The binder covers a surface of Partner of bursicon, from Araneoidea, made mostly of β-strands, where exposed backbone edges and charged side chains surround a hydrophobic patch. The starting design is a 72-residue minibinder that meets this surface with its first and fifth strands and their adjoining loops. All structures and binding outcomes here are predictions, with no experiments behind them.

Target sequence: MPKKMTSNFANYLLITWYTFLLINQVCSREQNEVEVAEVVAAMKDACETLPSTIQVTKEEYDDLGNVVRSCEGTIGVTKCEGTCTSQIQPSVVTPTGFLKDCHCCRETWMRQREILLTDCYTQDGKRIFGQQGTMVIHLKEPEACACHKCGL

Starting binder sequence: QNSYFPLKFYDDDFDDPDDYYDLQEALYGDEGYYYPNGAVKITVPLSPNEVDFYITSSKGKRSRLRVRFLDQ

Computed backbone of the complex, before any changes:
Amino acid sequence: MPKKMTSNFANYLLITWYTFLLINQVCSREQNEVEVAEVVAAMKDACETLPSTIQVTKEEYDDLGNVVRSCEGTIGVTKCEGTCTSQIQPSVVTPTGFLKDCHCCRETWMRQREILLTDCYTQDGKRIFGQQGTMVIHLKEPEACACHKCGL
Amino acid sequence: QNSYFPLKFYDDDFDDPDDYYDLQEALYGDEGYYYPNGAVKITVPLSPNEVDFYITSSKGKRSRLRVRFLDQ
């Protein structure tokens, strides 16, 4: 009687324990999905309104197509930069079997300001001074950026 | 990086405050389009970081606005 139900019972417990370990192995792979979700969440958190620098040159023309003056300046502006969270989930309602919810880093609010071009030149490249030595242009730029559904 | 430039430049020759030079559309949009107020704009992307806007206002005034990105 030394070989008793413990052999068959131990095999059942070992199979159950292996099944439990396989379940825990699936949970460990959920950490990889958590890492992906953390990266996706970090991408959602990464949408920012950031400073940027542009050079602007504006030329004015007469009726004959000659340049009357050319004005230029280097201007600090804002931009939207970053990545946003996208979600993919199983679905029976789409041809692909998945639903996608894509977001893009885009402006929420715009602000308007005037910018001054301080360096104006004739067609010959001679500097213009005085009132005609500057030019004002109007700019709308993002005041705030956030993640929005793409295409809106 | 994935930068987006919703910059809109306005010319004093435009009669409508909703008319503007759209920098993002100029970089990635179609060339040449018509403003609703009769102004004509031609957009010429020169490089990934430089664009020209050629404007003929509804009053016939011509100008060019060149924008170059310096932090790319």

## Trial 1: G32T

The predicted binding outcome for G32T, relative to the starting design, is a gain, and the change is kept. Neither residue at this strand 2 position makes a lasting target contact. Threonine favors β-structure and may steady the fold. Elsewhere, binder F5 now meets target S52, and binder R62 hydrogen-bonds to the backbone of target D62 and D63.

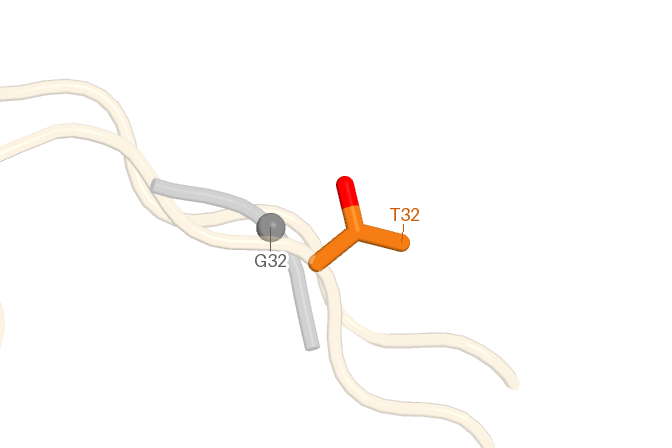
G32T, with the old residue gray and the new one orange; target residues, blue in close-ups, are too distant to appear here. The close-ups each come from a single predicted structure, whose polar contacts are dashed; the text follows the consensus of the predictions, so the two can differ.

## Trial 2: N2V/R66Q

Computed affinity after N2V/R66Q is essentially unchanged, so G32T remains the best design so far. Valine loses the backbone hydrogen bond between loop residue N2 and target G82. In strand 5, glutamine preserves the backbone pairing with target T57, which does not involve the side chain.

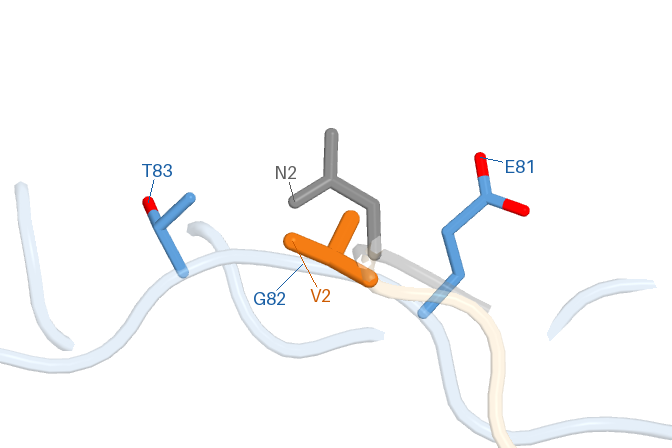
N2V beside target E81, G82 and T83.

## Trial 3: D12E

The D12E variant is predicted to associate about as readily as the best design so far and is not retained. This loop aspartate only grazes target H138, and glutamate finds no stable partner, so little appears to be at stake.

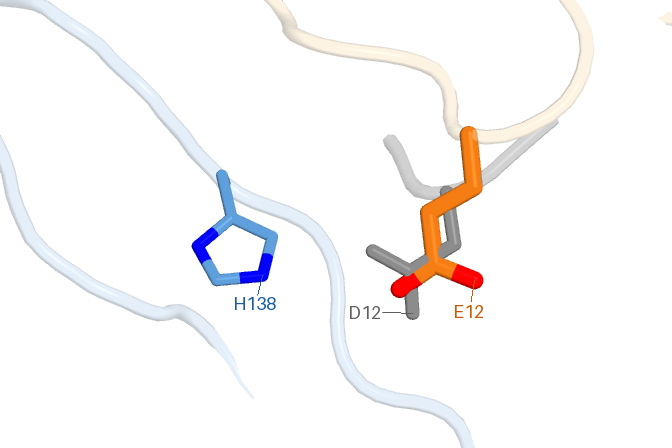
D12E beside target H138.

## Trial 4: L70F/D71K

In the models, L70F/D71K makes little difference to binding and is set aside. In the C-terminal loop, L70 pairs with the backbone of target T53 and rests against T53, I54 and Q55, whereas phenylalanine only brushes the surface. Lysine loses the hydrogen bonds from D71 to target S52 and T53. New packing between binder Y20 and target K140 may partly compensate.

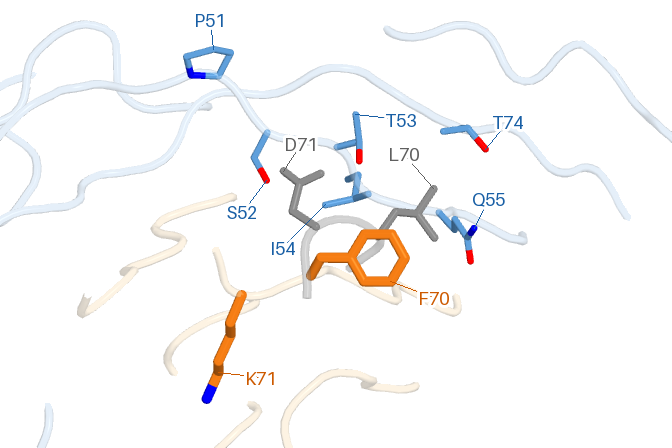
L70F/D71K with target P51 to Q55 and T74.

## Trial 5: L70F

L70F alone leaves predicted binding about the same and is not adopted. Phenylalanine now retains leucine's pairing and packing and adds a backbone hydrogen bond to target S52. The loosened tail in trial 4 therefore probably reflects D71K or the combination.

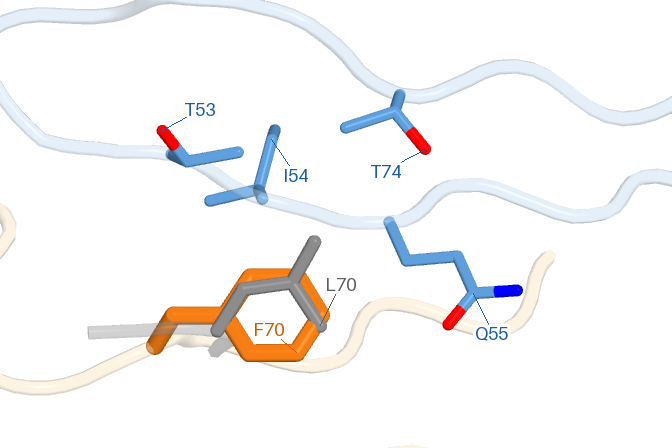
L70F with target T53, I54, Q55 and T74.

## Trial 6: K8Y/L65S

Against the best design so far, the modelled binding outcome for K8Y/L65S is a loss, and the pair is dropped. Tyrosine keeps strand 1 paired with target K140 and adds packing against M110 and K140. In strand 5, serine gives up leucine's contacts with target V56 and K58. Removing that nonpolar bulk is the likelier cause, although neither change is tested alone.

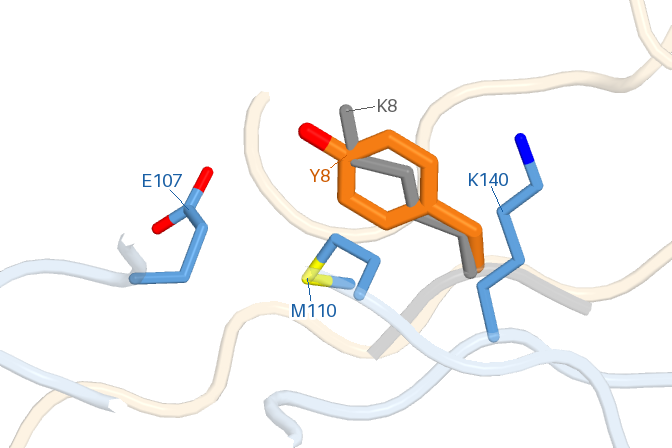
K8Y near target E107, M110 and K140.

## Trial 7: Y10W/D12E

Predicted affinity following Y10W/D12E turns out much the same, and the pair is not kept. In strand 1, tyrosine lies against target H138, while the larger tryptophan also reaches Q112, L139 and K140 with the backbone pairing intact. Binder E12 again has no steady partner. Broader contact brings no evident advantage here.

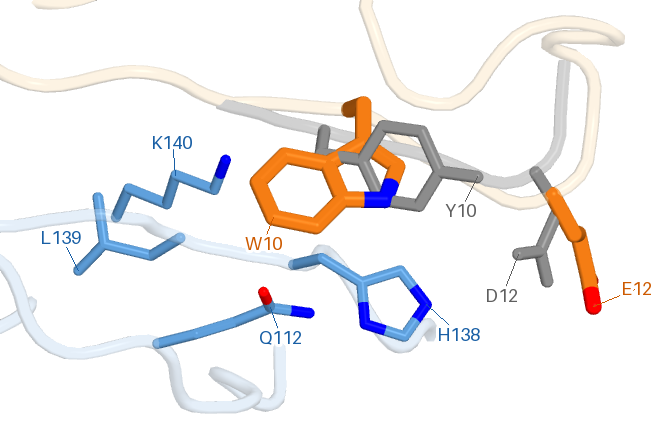
Y10W/D12E with target Q112, H138, L139 and K140.

## Trial 8: Y4D/L65Q

The Y4D/L65Q variant is expected to associate less readily than the best design so far and is discarded. Aspartate loses the tyrosine's backbone bond to target C80 and its packing against C80 and R106. The binder shifts, and its neighboring loop residues lose hydrogen bonds to target E81 and G82. Glutamine at 65 still meets target V56 but no longer K58, so either change may contribute.

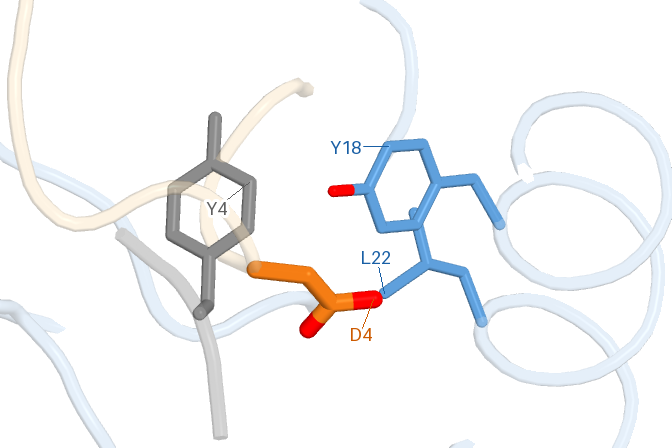
Y4D, with the old binder superimposed on the new pose and target Y18 and L22 drawn.

## Trial 9: V67R/D71S

As modelled, V67R/D71S is a loss for binding and is rejected. Arginine in strand 5 still touches target I54, but binder F9 no longer does, suggesting that the long, charged side chain disturbs the hydrophobic cluster. Serine loses the bonds from D71 to target S52 and T53. Their loss is tolerated in trial 4, which points tentatively to V67R.

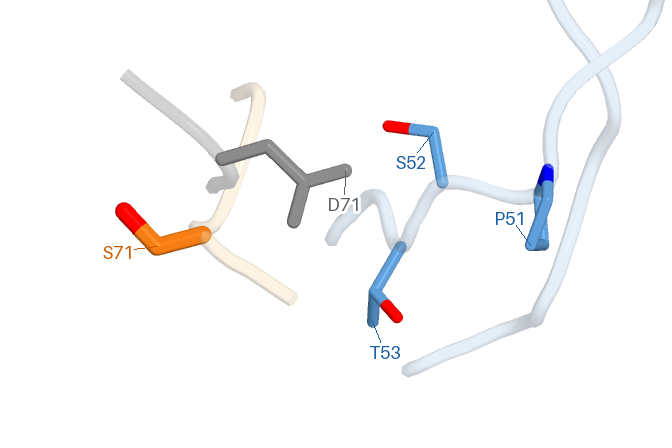
D71S near target P51, S52 and T53.

## Trial 10: R62K/R64M

R62K/R64M leaves computed binding roughly unchanged, so both arginines stay. The new strand 5 residues preserve backbone pairing and packing with target Y61 and E59. The salt bridge from R64 to target E59 disappears, as do the bonds from R62 to target D62 and D63, suggesting that these polar contacts are dispensable.

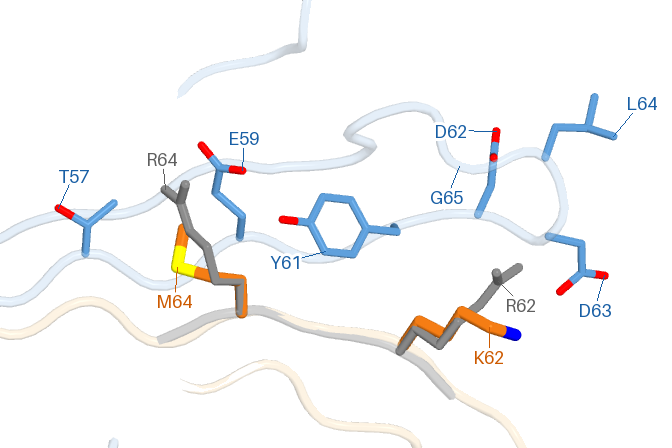
R62K/R64M with target T57, E59 and Y61 to G65.

## Trial 11: Y10E/D12L

The predicted binding outcome for Y10E/D12L is a tie with the best design so far, which stands. Glutamate keeps the backbone bond to target H138 and replaces aromatic packing with a hydrogen bond to Q112 and a salt bridge to K140, plausibly an even trade. Binder L12 makes no lasting contact.

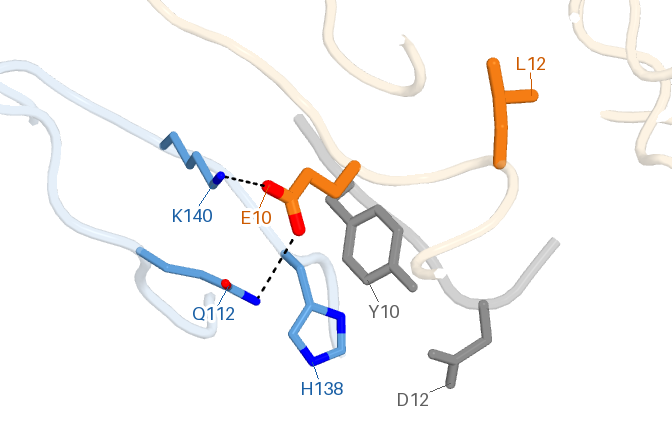
Y10E/D12L with target Q112, H138 and K140.

## Trial 12: P6Y/R66S

Modelled affinity after P6Y/R66S is lower, and neither change is retained. Proline sits against target E107 and P142, whereas tyrosine meets C80 and P142. Binder Y4, L7 and F9 also lose packing, so the rigid proline may organize this loop. Serine keeps the backbone bond to target T57, though a cost from it cannot be excluded.

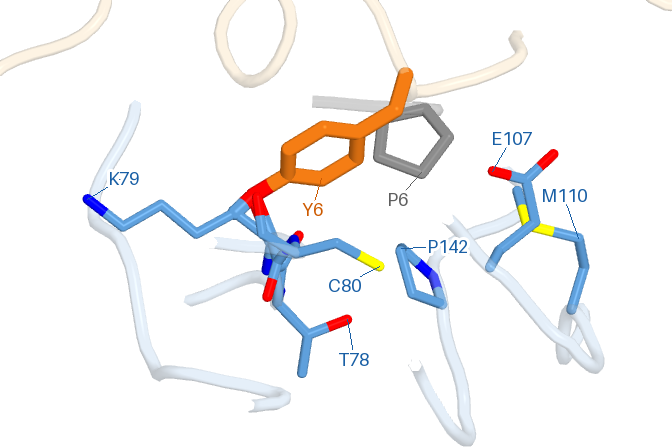
P6Y among target T78, K79, C80, E107, M110 and P142.

## Trial 13: Y10W/F69I

The Y10W/F69I variant is predicted to associate more readily than the best design so far, and both changes join G32T. Tryptophan again extends the contact from target H138 to Q112, L139 and K140. In strand 5, isoleucine only skims target I54, where phenylalanine packs. Given trial 7, F69I or the combination may be responsible, but the contacts do not show how.

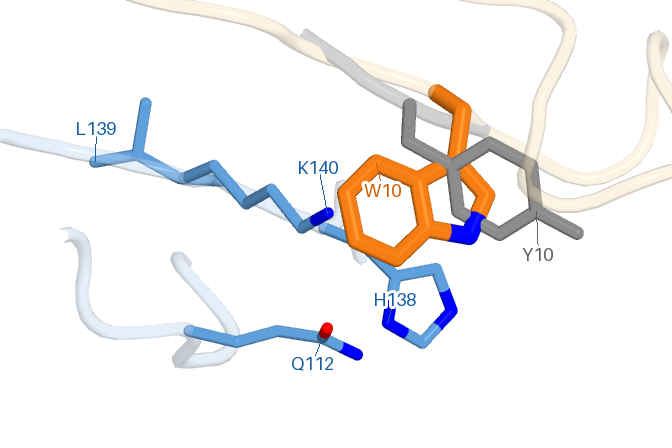
Y10W with target Q112, H138, L139 and K140.

## Trial 14: V67E

Judged by the prediction, V67E is a loss for binding, so valine stays. Glutamate gives up the packing against target I54, while binder L7 and L65 lose contact with target I54 and V56, respectively. Together with trial 9, this suggests that the nonpolar site suits neither charge.

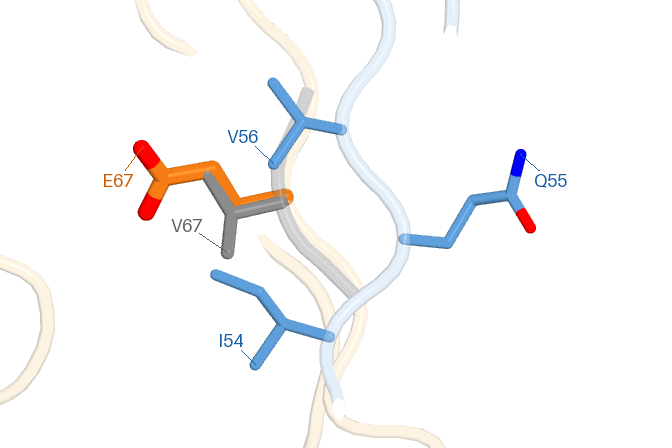
V67E beside target I54, Q55 and V56.

## Trial 15: F5Y

F5Y leaves expected binding about level and is not carried forward. Either ring at this loop position rests against target K79, so the hydroxyl seems to add little. Binder D71 exchanges its hydrogen bond to target T53 for a salt bridge with K79.

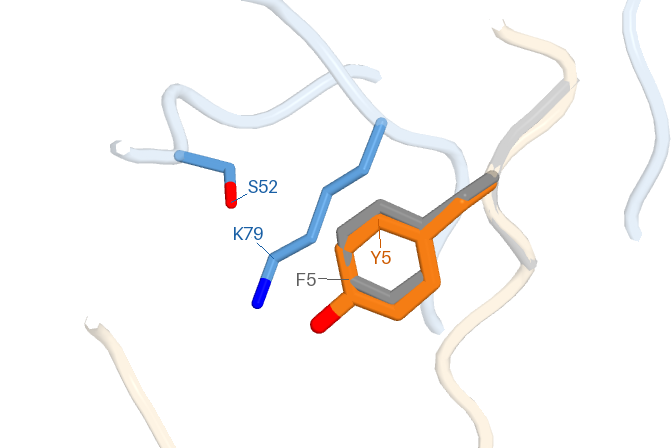
F5Y near target S52 and K79.

## Trial 16: D30E/R68K

Compared with the best design so far, the computed binding outcome for D30E/R68K is a gain, and both changes are kept. Loop position 30 has no steady target contact before or after, and lysine in strand 5 makes the same backbone bond to target Q55 as arginine. The contacts do not explain the gain.

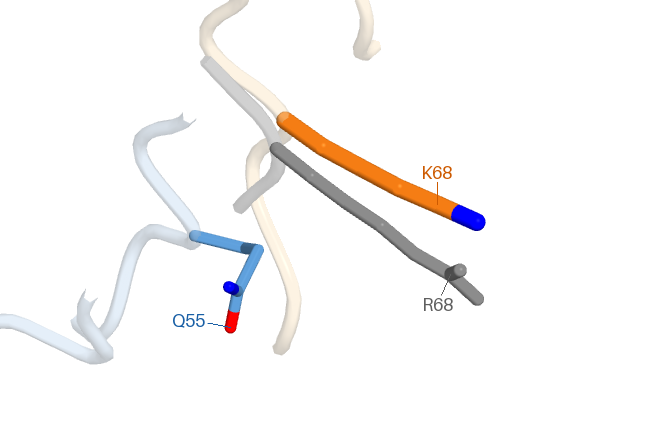
R68K beside target Q55.

## Trial 17: R62G

Predicted affinity following R62G is about the same, and the change is not adopted. Glycine loses the packing against target Y61 and the hydrogen bonds to D62 and D63, yet still pairs with the Y61 backbone. As in trial 10, the arginine side chain appears optional.

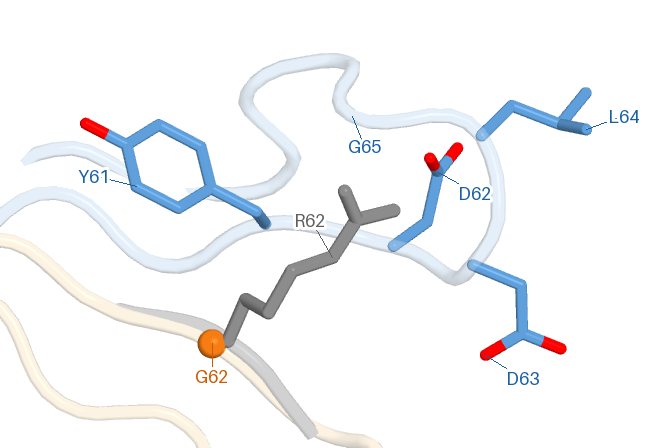
R62G with target Y61 to G65.

## The final design and what the target favors

The best design overall carries Y10W/D30E/G32T/R68K/F69I. It is predicted to bind far better than the start, and its interface is modelled with confidence.

Final binder sequence: QNSYFPLKFWDDDFDDPDDYYDLQEALYGEETYYYPNGAVKITVPLSPNEVDFYITSSKGKRSRLRVKILDQ

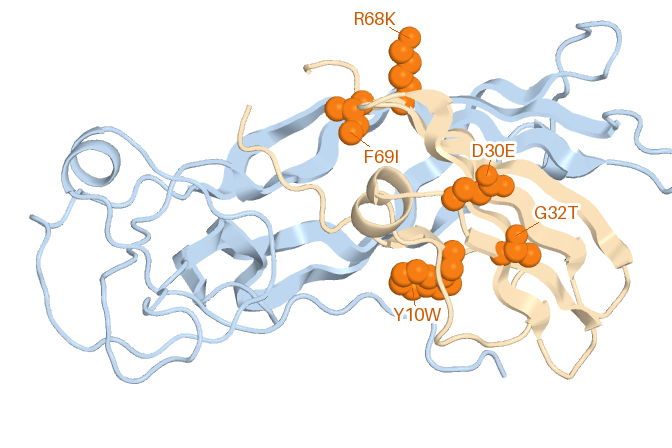
The final complex, with the target pale blue, the binder pale orange and the side chains that differ from the start as orange spheres.

The predictions favor a binder that pairs with the target's strand edges: binder positions 8 and 10 with target K140 and H138, and alternating positions from 62 to 70 with the target stretch from Y61 back to T53. Between these edges, nonpolar binder residues L7, F9, L65 and V67 cover target I54, V56, V77, I137 and L139. In the N-terminal loop, an aromatic residue at 4 and proline at 6 appear to suit the surface around target C80, R106 and P142, though that evidence comes from paired changes.

Threonine is favored at binder position 32, away from the interface, while W10 with I69 and E30 with K68 are supported only as pairs. Binder positions 2, 5, 10, 12, 62, 64 and 70 tolerate the replacements tried, and extra contacts there do not by themselves ensure higher predicted affinity. The models argue most directly against burying a charge at 67, and more tentatively against polar residues at 65, aspartate at 4 and a bulky ring at 6.